Mutating a nanobody against a Halogeometricum nucleotidyltransferase domain-containing protein

Target sequence: MTGKSGKSPEEIAEITGGDIEEIRAAFESVRIIRAPENTDTEDIATHVRSIAARNDLTLDKVIVYGSVARQEATSESDVDLVVVSADFVDVGFHERAGGIYWEWDTDRYPVPDLIALTPEEFEQRRMREGDVVQIAAQQGLHF

Starting nanobody (VHH): EVQLVESGGGLVQAGGSLRLSCVASGITVELSYLAWYRQPPGNERDWVATIIRELTFYADSVKGRFTVSRDNAKNTLYLQMNSLEPEDTATYYCWDMQRDIWGQGTLVTVSS

Folding the sequences together gives this model.
Amino acid sequence: MTGKSGKSPEEIAEITGGDIEEIRAAFESVRIIRAPENTDTEDIATHVRSIAARNDLTLDKVIVYGSVARQEATSESDVDLVVVSADFVDVGFHERAGGIYWEWDTDRYPVPDLIALTPEEFEQRRMREGDVVQIAAQQGLHF
Amino acid sequence: EVQLVESGGGLVQAGGSLRLSCVASGITVELSYLAWYRQPPGNERDWVATIIRELTFYADSVKGRFTVSRDNAKNTLYLQMNSLEPEDTATYYCWDMQRDIWGQGTLVTVSS
């Protein structure tokens, strides 16, 4: 793998006299950085709703918040989501989002980080000072 | 099973310091959205501080005195409390916002 200059770690070490292990660590860091995934929030919301439909879930709200919503995402950013559905009533918290996580297209979109709420839970938490759901409701993009 | 266990509370004189710990199991603190809340005796639970990824937020009453942080190697959330006042007396809880799980709390008593 070549760095930004197009040179291998070994070539850079020879040219600069630098420590090969430090140069390799820098190249390893560059390897982790990938081309940006699709961070178009409307496409992400459509993706979520299509998965929900396949899982017989009707989503009352989809909120994209965090760095993706602020257009500050990096290649390592997750996409932060609140999803609201009456279909989550009497469904255990960890069971609500399973289909969305399982069917998520990780090749096209950033890894999702979901908070799945009933409408009543959403109303309670959006009114709670300090709650991330309040931040999402106030500052997120609603779909 | 997700668990959050607070510790580090105790009796401290006004002006003193304490560091609270919230040790997590079943989740990864680095990836979680976490908060500290407190419940003063006979009162409702009040927000103290929130940490979401790289971002931290504080209630006005604690800004400049309290600091929330993580130790990812120990899977632990901390609340460093400095310049404590009697009004800081409360049971302190950590909360996982994504899973809606609360700890049992740790009591802090600040004497005048």

The site on the target includes an acidic group, D78, D80 and D113, and a stretch from R125 to I135 that offers long arginine side chains, a loop backbone and the nonpolar V132 and I135. Residues are numbered sequentially along each chain, not by an antibody scheme. All structures and outcomes here are computed, so real binding may differ. Each round mutates the parent sequence, the best design so far, which changes only when a variant beats it.

Q: What does M97V do in the binder's CDR3?

A: Computed binding falls sharply. M97 rests against target D131 and V132 and makes a backbone hydrogen bond to R125. With valine, the model cannot place the binder reliably, perhaps because the short, branched side chain lacks methionine's reach.

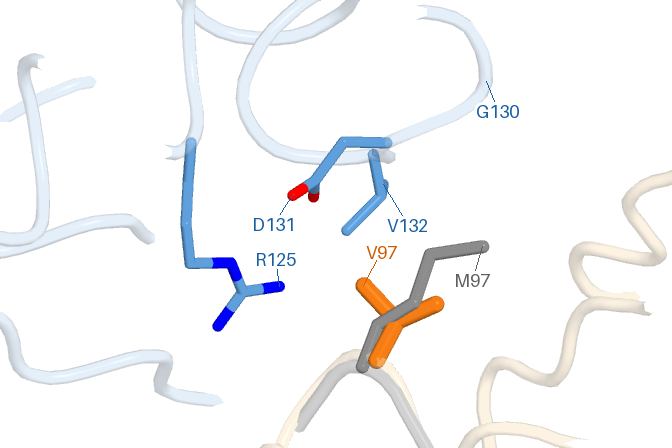
M97V near target R125, D131 and V132, with the old side chain gray, the new one orange and target residues blue. Only one of the repeated predictions is pictured each time, with dashes for its possible hydrogen bonds; the description keeps to bonds found in a majority of the models.

Q: How does F57Y fare in CDR2?

A: It is favored by the calculation and enters the parent sequence. Both rings lie against target I135. Tyrosine adds a polar hydroxyl while keeping that packing, but no new contact explains the gain.

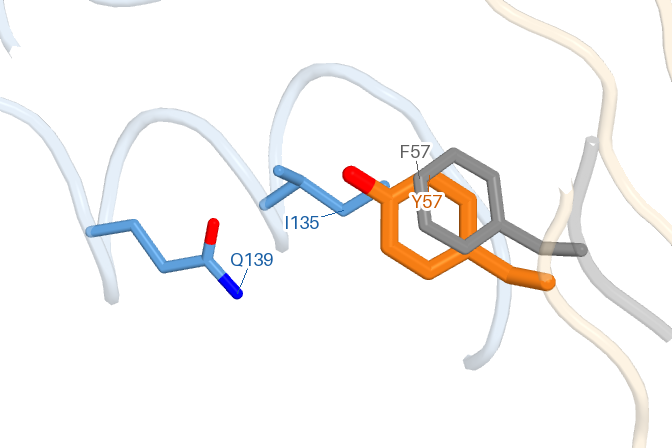
F57Y with target I135 and Q139.

Q: What follows from W95G in CDR3?

A: The variant is far less likely to bind, by the model. Tryptophan spreads its broad ring against target R125, R128 and D131. Glycine has no side chain to replace that surface, which probably explains why no convincing complex emerges.

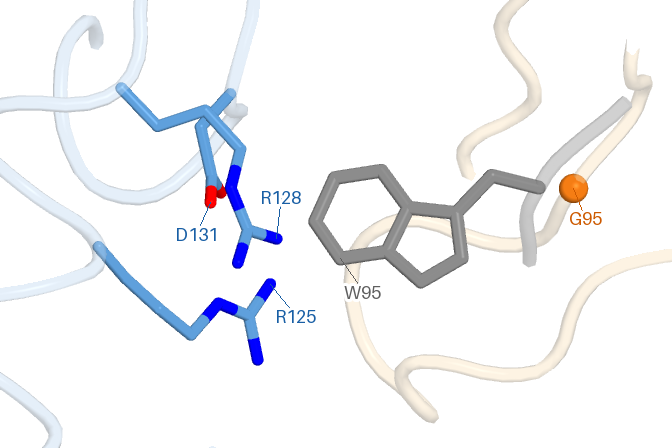
W95G with target R125, R128 and D131.

Q: What about T50D in CDR2?

A: The calculation strongly disfavors it. T50 hydrogen-bonds to the backbone of target G130, whereas the variant has no dependable binding position. Aspartate lacks threonine's hydroxyl donor and may bring negative charge too near target E129 and D131.

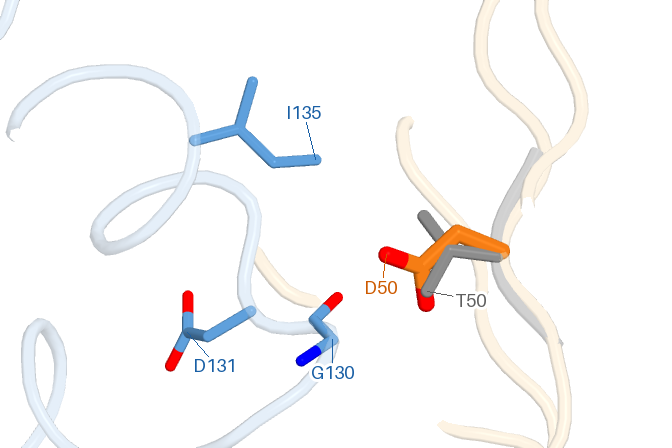
T50D with target G130, D131 and I135.

Q: How does Q98R in CDR3 compare with the parent sequence?

A: It is a poorer predicted binder. Glutamine hydrogen-bonds to target D113, while arginine forms a salt bridge there and presses against D113 and I115. These contacts do not explain the decline, though the larger, charged group may be costly to bury.

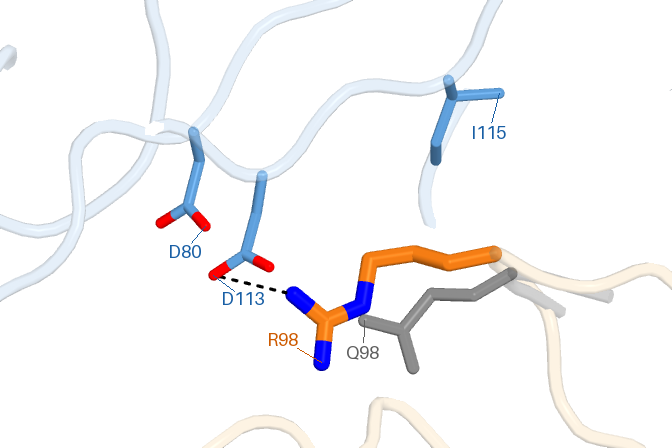
Q98R with target D80, D113 and I115.

Q: What does V29I do in CDR1?

A: Computed binding is essentially unchanged, so valine stays. Neither residue keeps a lasting contact with the target, and the extra carbon apparently matters little.

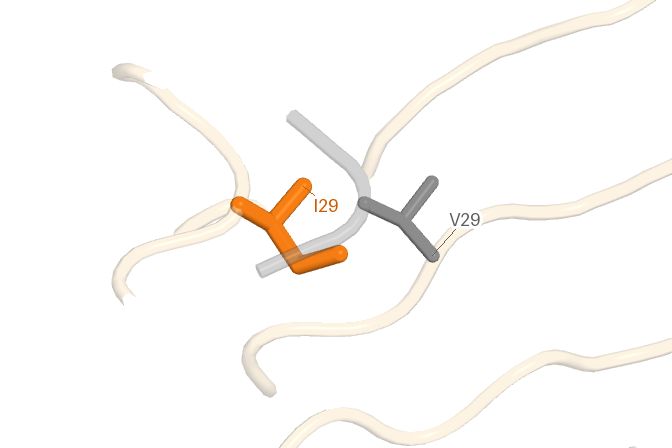
V29I on the binder.

Q: What happens with M97R in CDR3?

A: This is a much poorer predicted binder. Methionine's fit against target D131 and V132 gives way to an uncertain placement of the nanobody. Arginine has length but is charged, while valine is nonpolar but short, so the position seems to need both reach and nonpolar character.

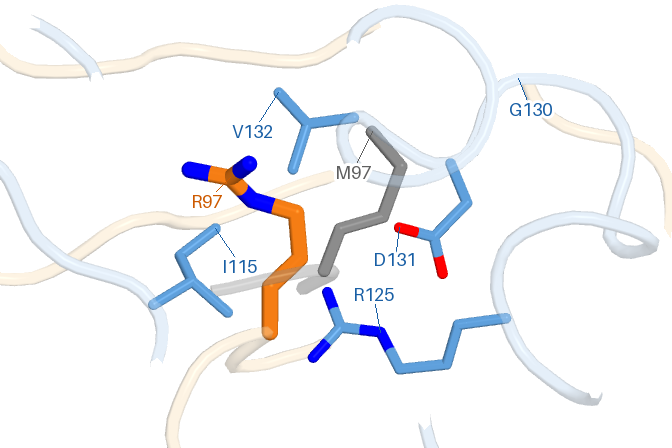
M97R with target I115, R125, D131 and V132.

Q: How does R53Q fare in CDR2?

A: Computed binding drops steeply. R53 forms salt bridges with target D78, D80 and D113. Neutral glutamine cannot offset that cluster of negative charge, a likely reason the model no longer settles on a complex.

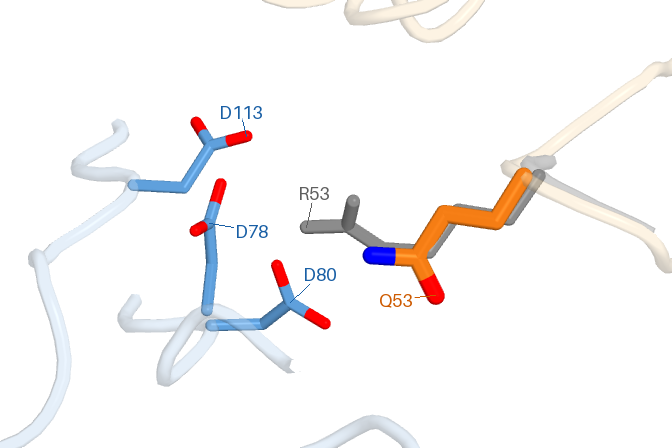
R53Q with target D78, D80 and D113.

Q: What follows from Y33H in CDR1?

A: Computed binding goes up, and H33 joins Y57 in the parent sequence. Tyrosine touches target Y65, D80 and V132 and hydrogen-bonds to D80. Histidine gives up D80, stays against Y65 and V132, and hydrogen-bonds to Y65. Its smaller polar ring may suit this space better.

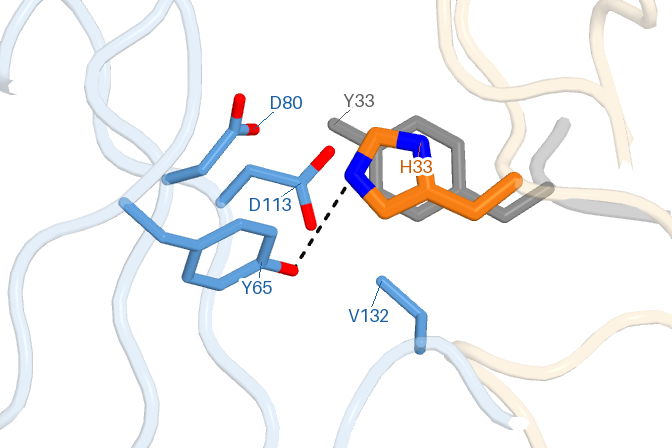
Y33H with target Y65, D80 and V132.

Q: What about E54W in CDR2?

A: It is heavily disfavored by the calculation. E54 makes a salt bridge with target R70, although it also sits near the like-charged E72. Tryptophan leaves the binder's position unresolved, and either the lost charge pair or the added bulk could be responsible.

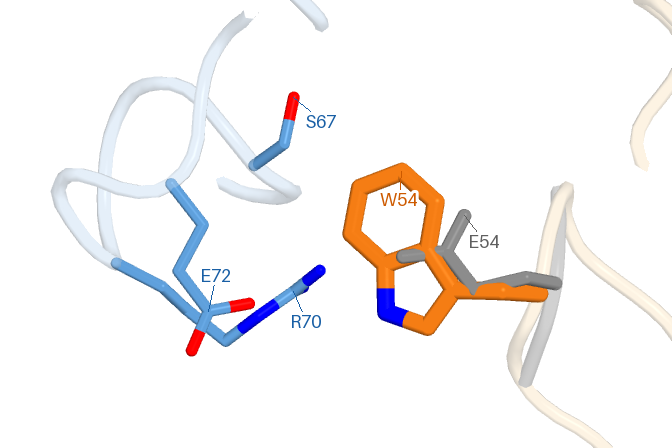
E54W with target S67, R70 and E72.

Q: What does T28H do in CDR1?

A: By the model, the nanobody becomes less likely to bind. Neither threonine nor histidine consistently touches the target, so the contacts leave this loss unexplained.

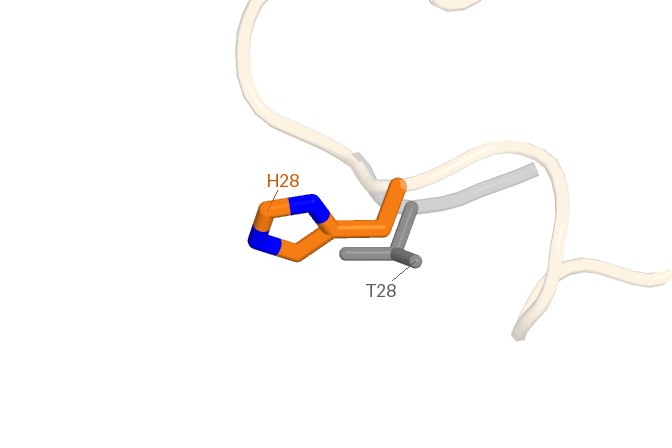
T28H on the binder.

Q: How does I101T fare in CDR3?

A: The calculation has no clear preference, and the parent sequence keeps isoleucine. Neither the nonpolar original nor the smaller, polar threonine holds a contact with the target.

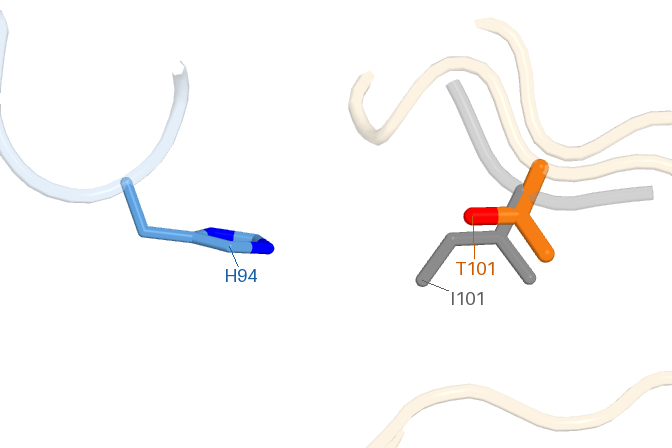
I101T with target H94.

Q: What happens with W95Y in CDR3?

A: Computed binding goes down. Tyrosine hydrogen-bonds to target R128 but loses tryptophan's packing against R125, R128 and D131. Together with the larger loss for glycine, this suggests that broad ring surface matters more here than an added hydrogen bond.

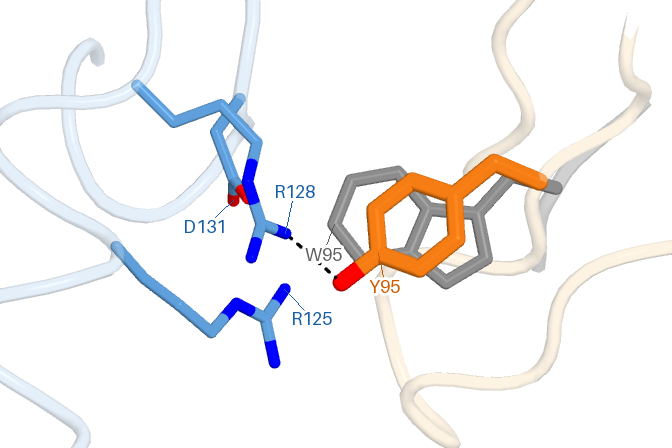
W95Y with target R125, R128 and D131.

Q: What follows from R99Y in CDR3?

A: The model finds binding far less likely. R99 leans on target H94, and with tyrosine no trustworthy complex is predicted. Arginine's flexibility or charge may matter, but that contact alone hardly accounts for so large a loss.

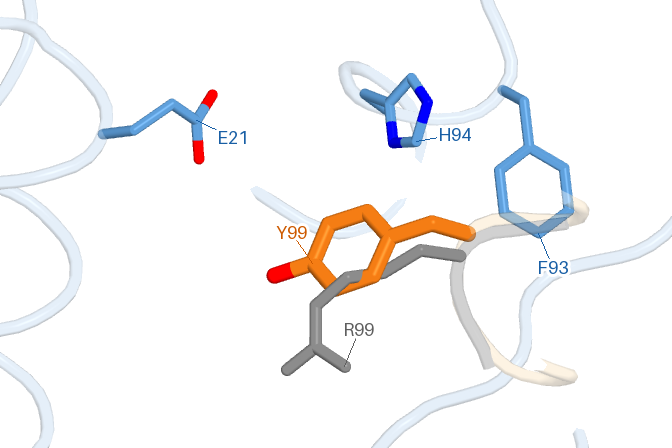
R99Y with target E21, F93 and H94.

Q: How does I52L in CDR2 compare with the parent sequence?

A: Predicted binding holds about level, and the mutation is not carried forward. Both isomers nestle against target V132 and I135, so this nonpolar patch appears to accept either branching pattern.

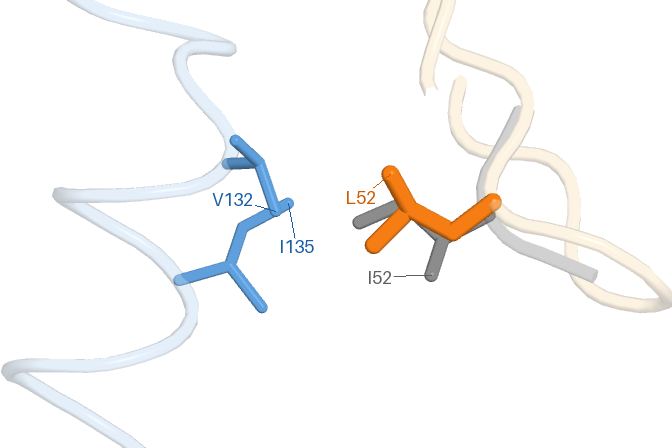
I52L with target V132 and I135.

Q: What does I27Q do in CDR1?

A: It gives a better predicted binder, which becomes the parent sequence. Neither residue steadily engages the target, so contacts do not explain the gain. A polar side chain might suit the loop's shape or exposure to water.

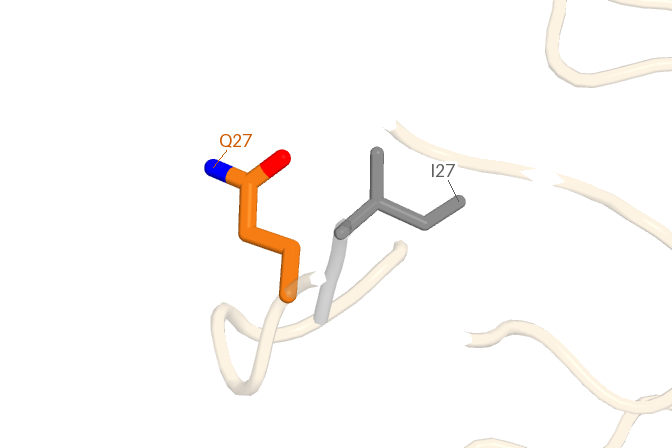
I27Q on the binder.

The best design overall is I27Q/Y33H/F57Y. It is a far better predicted binder than the starting nanobody, and its interface is modelled with confidence.

Final sequence: EVQLVESGGGLVQAGGSLRLSCVASGQTVELSHLAWYRQPPGNERDWVATIIRELTYYADSVKGRFTVSRDNAKNTLYLQMNSLEPEDTATYYCWDMQRDIWGQGTLVTVSS

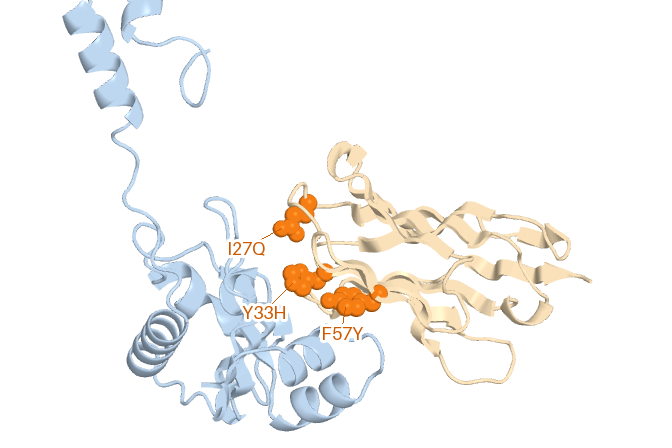
The final complex, with the target pale blue, the binder pale orange and the side chains changed by I27Q/Y33H/F57Y as orange spheres.

For the target's acidic group, the predictions favor a positive side chain at binder position 53, whose arginine pairs with D80 and D113 in the final complex. At binder position 98 they prefer a neutral, hydrogen-bonding glutamine to another arginine. Beside target Y65, they favor histidine over tyrosine at position 33.

Along the target's R125 to I135 stretch, they favor a binder with a broad tryptophan at 95, a long, uncharged methionine at 97, a small hydrogen-bonding threonine at 50, isoleucine or leucine at 52, and tyrosine at 57. Binder framework residues Y37 and W47 also meet this stretch, though no round tests them.

The predictions argue against shrinking binder positions 95 or 97, adding charge as in T50D or M97R, and neutralizing 53. They also disfavor the aromatic replacements tried at binder E54 and R99, even though neither residue is among the final contacts. Away from the interface, they prefer glutamine at 27 and threonine at 28, so a position with no steady contact is not necessarily free to change.